User: The target is the HTH-type transcriptional regulator MhqR from Planctomyces sp. SH-PL14.

Target sequence: MDAHCEKIGTSPARARLMSLLHCGGSQRMTCIAEALGVSPRNVTALVDGLETDGFAEREPHPVDRRATMVRLTPAGLKWAKQNLCPLFEQYSAAFTKLPKADRVELARLLSAVRETLQAHASCGGDKG

Starting nanobody, numbered sequentially along the chain: EVQLVESGGGLVQAGGSLRLSCVASGIPVESHSLAWYRQPPGNERDWVATIYKETEIYADSVKGRFTVSRDNAKNTLYLQMNSLEPEDTATYYCWDHKNKIWGQGTLVTVSS

Predicted starting complex, target first:
């Protein structure tokens, strides 16, 4: 991770945040702090940097206006997919050994699970 | 204070080319993350391309056909659009992510 991050001009912490948002979608600021194991101040600095670079943006929570959500912009999503998925590429090689029909079904099941988990999103039990 | 002004839109036949310009005031284009978006008639605004420092990123629908660039001396962002298709018909906007400022837009119409 660290050597790859240097090659693409980023830091491990920034890469972890982008990966979190890429995989998990929009996240509360407090959930980001918990997921990354860093202080709220560090999250603020990382998010500020991503916003300045045009890769992330803050938005108000759709229900709880006291909460701030962070998501990747379209540019941030594309960048993360291109530069931060070396592990995904390794799993993709193993994944391609499955028959195509099984790969399609697995993708469908994973999407359904992700939608269920996102509907029950519970970072510290915050719900609007 | 901060302003973005697009130009270069017009009518072009499919397969043709256009270059859009976005002249910035109040910000240096070299230090800001700048983007092109487009809004096809009756649709939402879609991301097209972003440039920041040495990084250029494109939406899949335009990659290989469009090139974003900037001229720091003229404080101008460009979008070179080649191999235009009717689906590229839209109002094109430049966007400064830091200040959250849109330009007024420039209309591109690609006829078949």
């Amino acid at each position: 991770m660290d050597a790859h991050c240097e090659k693409i001009g980023t830091s491990p912490a920034r890469a972890r945040l982008m990966s979190l948002l890429h995989c998990g979608g929009s996240q509360r600021m407090t959930c980001i702090a918990e997921a990354l194991g860093v202080s709220p101040r560090n999250v603020t600095a990382l998010v500020d940097g991503l916003e300045t670079d045009g890769f992330a943006e803050r938005e108000p929570h759709p229900v709880d206006r006291r909460a701030t959500m962070v998501r990747l912009t379209p540019a941030g999503l594309k960048w993360a997919k291109q530069n931060l998925c070396p592990l995904f590429e390794q799993y993709s090689a193993a994944f391609t050994k499955l028959p195509k029909a099984d790969r399609v079904e697995l993708a469908r099941l994973l999407s359904a699970v992700r939608e269920t988990l996102q509907a029950h999103a519970s970072c510290g039990g915050d719900k609007g | 204070e901060v302003q973005l002004v697009e130009s270069g839109g017009g009518l072009v036949q499919a397969g043709g080319s256009l270059r859009l310009s976005c002249v910035a005031s109040g910000i240096p284009v070299e230090s800001h993350s700048l983007a092109w978006y487009r809004q096809p008639p009756g649709n939402e605004r879609d991301w097209v391309a972003t440039i920041y420092k040495e990084t250029e990123i494109y939406a899949d629908s335009v990659k290989g056909r469009f090139t974003v660039s900037r001229d720091n001396a003229k404080n101008t962002l460009y979008l070179q659009m080649n191999s235009l298709e009717p689906e590229d018909t839209a109002t094109y906007y430049c966007w400064d992510h830091k200040n959250k400022i849109w330009g007024q837009g420039t209309l591109v119409t690609v006829s078949s």

Model: All structures and binding changes here are computed predictions, not laboratory measurements.

User: Should the nanobody with S33L+T50N+Y52H+H97I be considered a gain-of-binding variant?

Model: No, it is predicted to lose binding heavily. In the starting binder, Ser33 and Tyr52 hydrogen-bond to target Asp53, while Thr50 and His97 rest against target Ala75 and Gly54. The variant cannot be placed reliably, and no single substitution can be blamed.

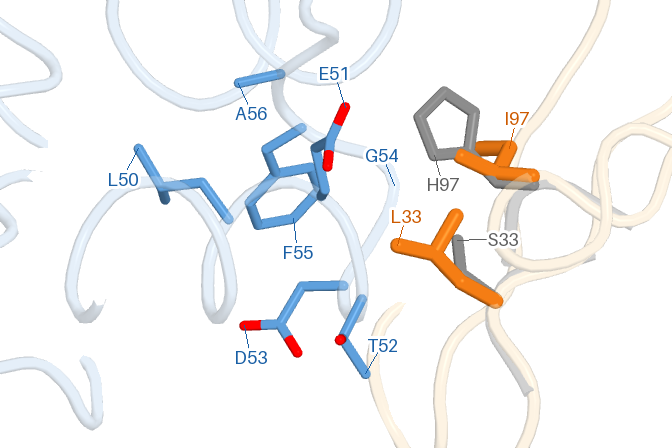
H97I and S33L overlaid on the earlier pose near target Asp53 and Gly54, with old side chains gray, new ones orange and target residues blue. Dashes in these pictures mark polar contacts in a single prediction; only those that persist from model to model count as bonds in the text.

User: Would Y52W bind less well than the parent sequence?

Model: No, it is predicted to bind better. Tryptophan at this CDR2 position keeps the hydrogen bond to target Asp53 and also reaches target Gly9, Phe55 and Trp79, so its larger ring probably buries more surface. Y52W joins the parent sequence.

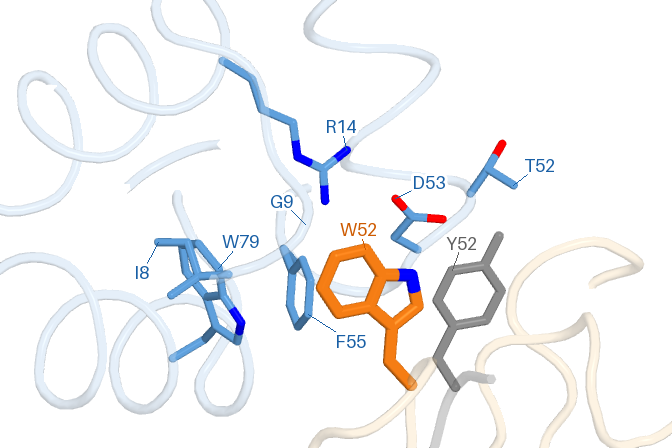
Y52W beside target Gly9, Asp53, Phe55 and Trp79.

User: Is W52F+T55K+Y58F+H97R a gain or a loss?

Model: Seemingly a large loss, with no dependable pose predicted. Phenylalanine cannot make binder Trp52's hydrogen bond, and arginine puts a long, charged chain where His97 meets target Asp53 and Gly54. Either could matter, as could the changes at binder Thr55 and Tyr58, which only graze the target.

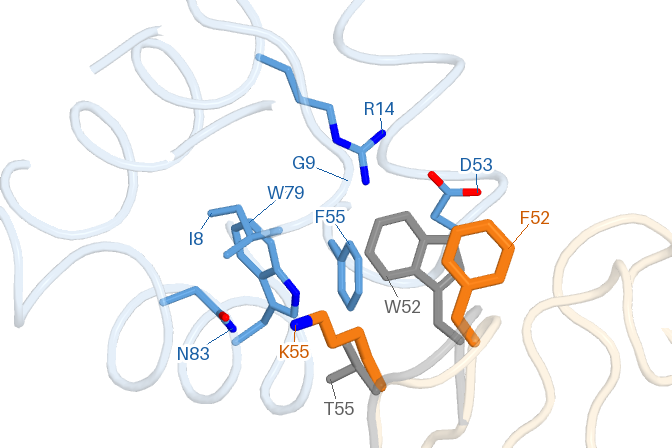
W52F and T55K overlaid on the earlier pose near target Asp53, Phe55 and Trp79.

User: Does T50R weaken or strengthen binding?

Model: It sharply weakens predicted binding, leaving no credible pose. Binder Thr50 just brushes target Ala75, and arginine's length and charge probably fit poorly in this largely nonpolar spot.

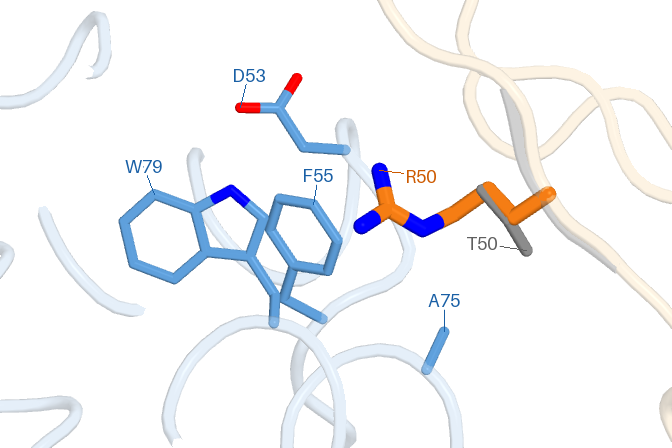
T50R overlaid on the earlier pose near target Phe55 and Ala75.

User: Is the effect of E56S on affinity positive, negative or null?

Model: Null, as modelled. Glutamate and serine both merely skim target Gln82, suggesting that the charge contributes little. The parent sequence keeps Glu56.

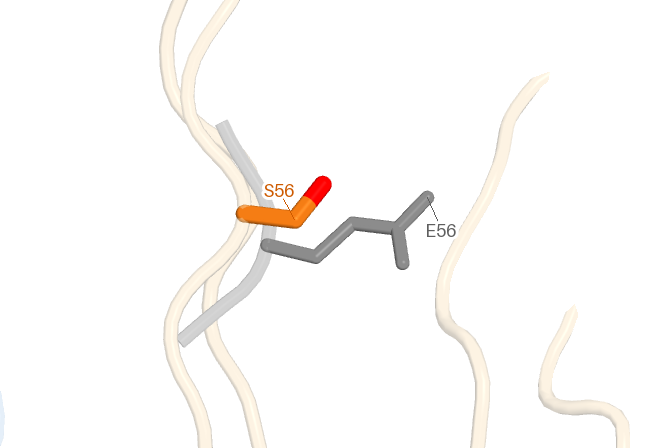
E56S, with no target residue near enough to draw.

User: Does I57V count as a gain-of-binding variant?

Model: Yes, it gains predicted binding and is carried forward. The shorter valine stays against target Lys78 and Trp79 and trades Phe55 for Ala75. The backbone of binder Glu56 gains a hydrogen bond to target Gln82, perhaps because CDR2 settles closer.

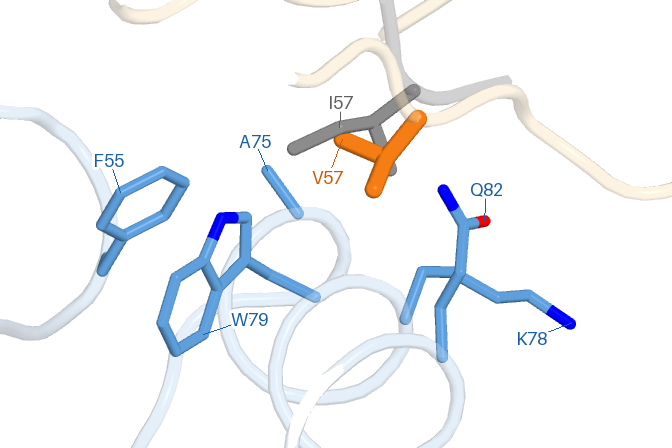
I57V among target Phe55, Ala75, Lys78 and Trp79.

User: Would T50I bind less well than this parent sequence?

Model: Yes, it is expected to bind far less well. Threonine lightly touches target Phe55 and Ala75, whereas isoleucine sits against Phe55, and binder Trp52 now reaches target Thr10. These contacts do not explain the loss.

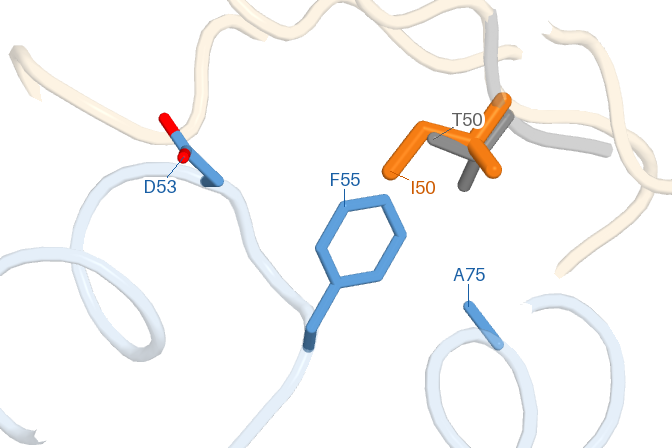
T50I near target Asp53, Phe55 and Ala75.

User: In your view, is Y58S a gain or a loss?

Model: Seemingly neither, as the prediction is a wash. Both residues make only glancing contact with target Lys78, so the ring appears dispensable. Tyr58 stays in the parent sequence.

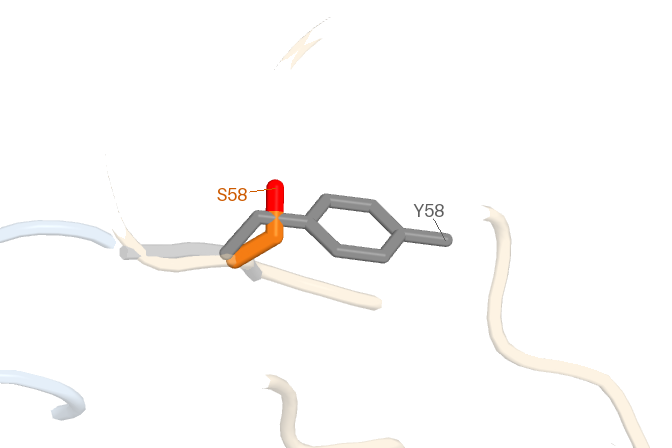
Y58S, with no target residue near enough to draw.

User: Does T50V+W52Y+K53Y+E56Y weaken or strengthen binding?

Model: It greatly weakens modelled binding, and the pose becomes uncertain. In the parent sequence, Trp52, Lys53 and Glu56 hydrogen-bond to target Asp53, Gly9 and Gln82, respectively. This round replaces them all, along with Thr50, so the effects cannot be separated.

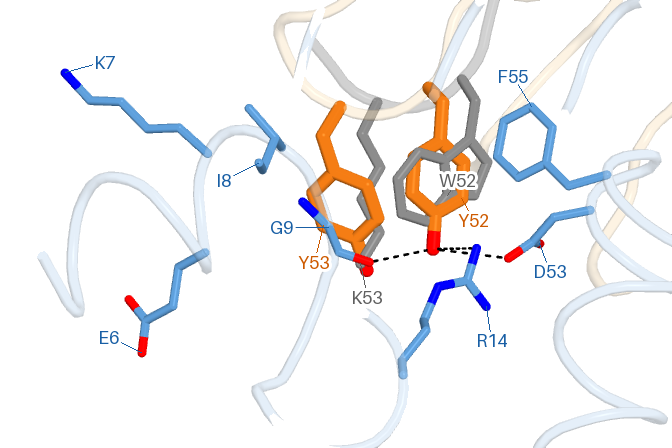
W52Y and K53Y near target Gly9, Arg14, Asp53 and Phe55.

User: Is the effect of K53S+E56N+Y58L positive, negative or null?

Model: Strongly negative in the prediction, with no reliable pose. Serine may fail to preserve binder Lys53's hydrogen bond to the backbone of target Gly9. Binder positions 56 and 58 tolerate serine in earlier rounds, but that does not clear asparagine or leucine.

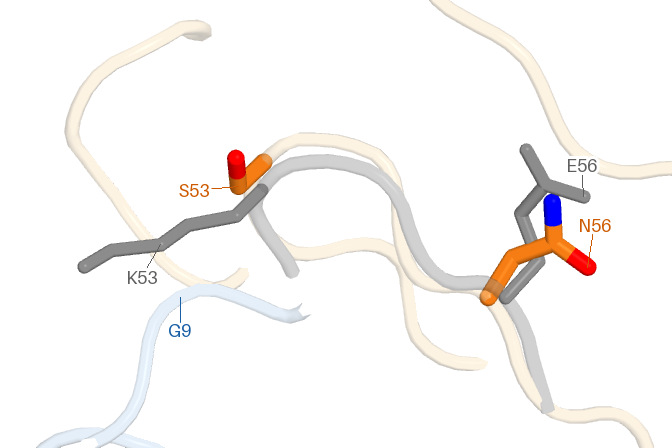
K53S and E56N overlaid on the earlier pose near target Gly9.

User: Should S33A be considered a gain-of-binding variant?

Model: No, predicted binding falls steeply, and the binder has no convincing placement. Alanine lacks the hydroxyl with which Ser33, in CDR1, can hydrogen-bond to the backbone of target Asp53. This parent sequence seems to depend on that bond.

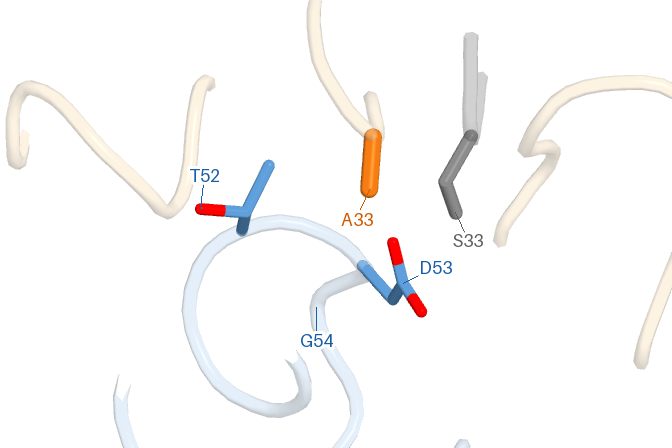
S33A beside target Thr52, Asp53 and Gly54.

User: Would S33A+W52R+E56L bind less well than the parent sequence?

Model: No, it is predicted to bind better, and all three substitutions are kept. Binder Arg52 exchanges tryptophan's broad packing for a salt bridge with target Asp53. Ala33 still touches that aspartate, while Leu56 lets go of target Gln82.

The pose shifts, bringing binder Thr50, Val57 and His97 against target Ala75, Phe55 and Glu51, respectively, while some other contacts lapse. The new arrangement may be why alanine is now tolerated: a substitution's effect depends on its neighbours.

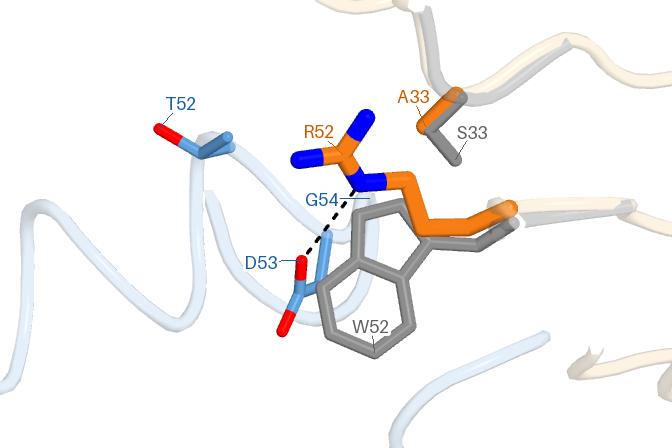
W52R and S33A near target Thr52, Asp53 and Gly54, with the old binder overlaid on the new pose.

User: Is S31L+R52H+E54R+K98L a gain or a loss?

Model: A loss, according to the prediction. Binder His52 touches target Thr52 and Asp53, but offers a hydrogen bond in place of arginine's salt bridge. The other three positions make no lasting contact before or after, which points to R52H without proving it responsible.

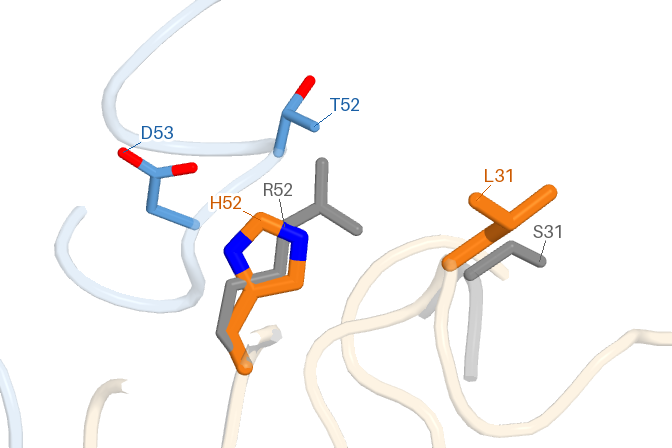
R52H and S31L with target Thr52 and Asp53.

User: Does T50F+R52L+V57L+Y58D weaken or strengthen binding?

Model: It strengthens predicted binding and becomes the parent sequence. Binder Phe50 covers target Gly54 and Phe55 as well as Ala75. Leu52 gives up the salt bridge but stays against target Asp53, and Leu57 lies on target Ala75, Lys78 and Trp79. Where tyrosine only grazes target Lys78, Asp58 forms a salt bridge and a backbone hydrogen bond.

In CDR3, Lys98 meets target Thr52, Lys100 switches its salt bridge from target Glu57 to Glu51, and His97 releases target Glu51 and Ala56. Added nonpolar packing and charge pairing plausibly help, but the credit belongs to the whole set.

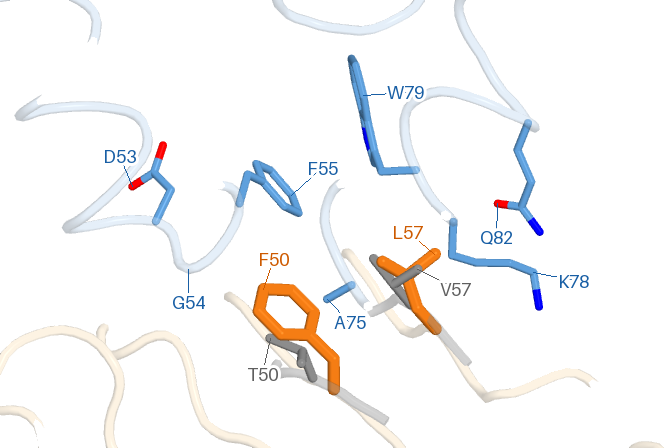
V57L and T50F against target Gly54, Phe55, Ala75, Lys78 and Trp79.

User: Is the effect of A33S+F50T+L52H+L57I on affinity positive, negative or null?

Model: Negative, as computed. Binder Ser33 and His52 add hydrogen bonds to target Asp53, and Ile57 keeps leucine's partners. However, Thr50 loses target Gly54 and Phe55, and the CDR3 lysines release target Thr52 and Glu51. The extra hydrogen bonds apparently do not compensate.

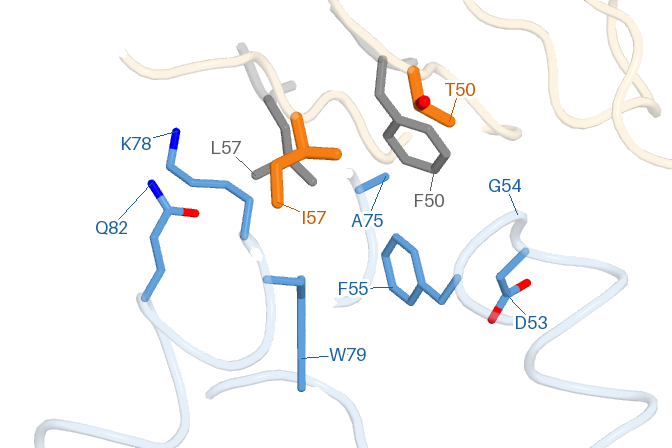
L57I and F50T near target Phe55, Ala75, Lys78 and Trp79.

User: Is H97L a gain-of-binding variant?

Model: No, it loses much of its predicted binding. Leucine rests on target Gly54 as histidine does, but binder Lys98 and Lys100 lose target Thr52 and Glu51, even as binder Asp60 gains a salt bridge with target Lys81. Histidine may help hold CDR3 in position.

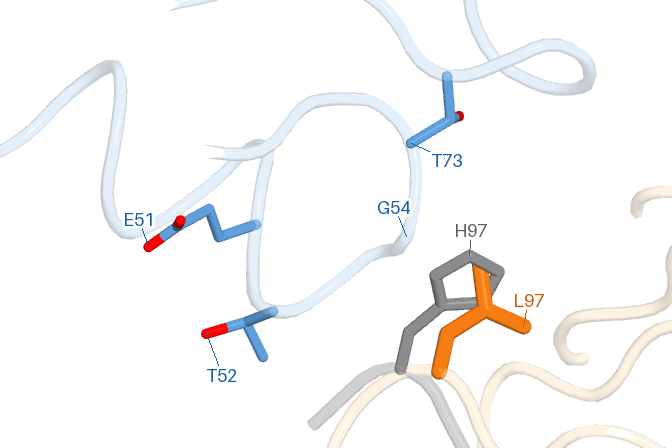
H97L near target Glu51, Thr52 and Gly54.

User: Would F50Y bind less well than the parent sequence?

Model: No, it is expected to bind about as well. Tyrosine keeps the ring's contacts and adds a hydrogen bond to the backbone of target Asp53, which may only repay the cost of taking its hydroxyl out of water. The binder keeps Phe50.

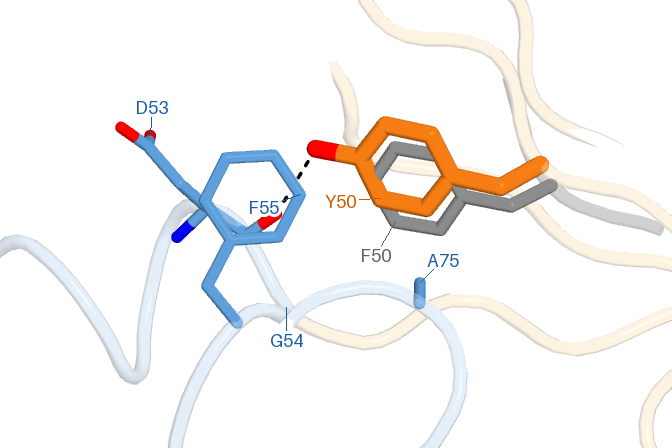
F50Y beside target Asp53, Gly54, Phe55 and Ala75.

User: Do you see A33N+L52P+D58L as a gain or a loss?

Model: Seemingly a severe loss, with no trustworthy pose predicted. Binder Ala33 and Leu52 both rest on target Asp53; asparagine may crowd that spot, and proline may distort CDR2. Leu58 also cannot form a salt bridge with target Lys78.

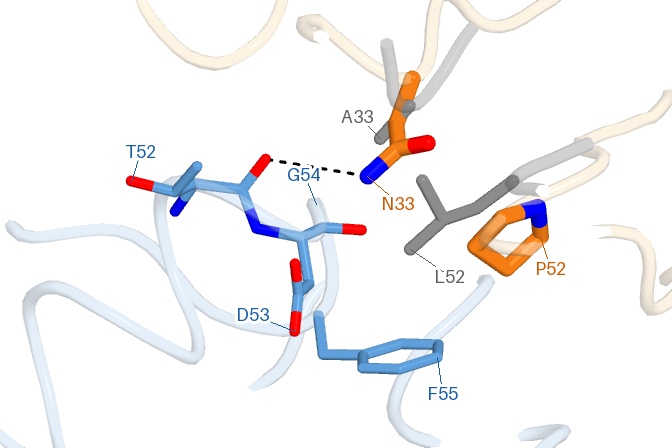
A33N and L52P near target Thr52, Asp53 and Gly54.

User: Does A33N alone weaken or strengthen binding?

Model: It drastically weakens predicted binding, again leaving the pose unresolved. This substitution could therefore account for the previous round's loss, though its companions are not cleared. The space where binder Ala33 meets target Asp53 is probably too tight for asparagine.

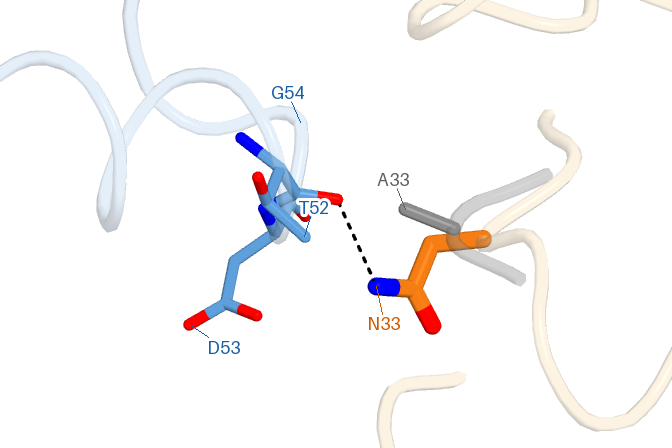
A33N beside target Thr52, Asp53 and Gly54.

User: Which design is best overall?

Model: The one carrying S33A+T50F+Y52L+E56L+I57L+Y58D relative to the start. It has a confidently modelled interface and is predicted to bind far better than the starting nanobody.

Final sequence: EVQLVESGGGLVQAGGSLRLSCVASGIPVESHALAWYRQPPGNERDWVAFILKETLLDADSVKGRFTVSRDNAKNTLYLQMNSLEPEDTATYYCWDHKNKIWGQGTLVTVSS

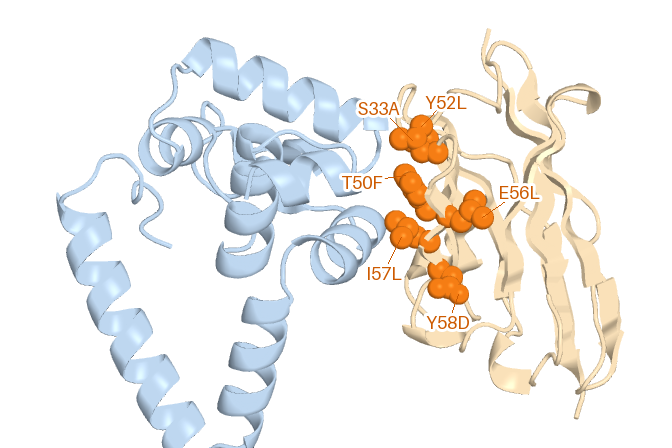
The whole final complex, with the target pale blue, the binder pale orange and side chains that differ from the start as orange spheres.

User: What does this target want from a binder?

Model: The predictions favor covering two target stretches, Glu51 to Phe55 and Pro74 to Trp79. In the centre, they favor an aromatic ring at binder position 50, phenylalanine or tyrosine, flanked by Trp47 and an aliphatic residue at 57. Target Asp53 is best met by a small residue at binder position 33 and a side chain at 52 that packs against it: tryptophan, arginine or leucine, depending on the neighbours.

Around this centre, the favored design pairs binder Asp58 and Asp60 with target Lys78, and binder Lys100 with target Glu51. Binder His97 and Lys98 rest on target Gly54 and Thr52.

In the binder, the predictions disfavor asparagine at 33 and leucine at 97. With Trp52 present, they also disfavor arginine or isoleucine at 50 and removing the Ser33 hydroxyl. Extra hydrogen bonds do not reliably improve predicted binding, especially when packing is given up for them.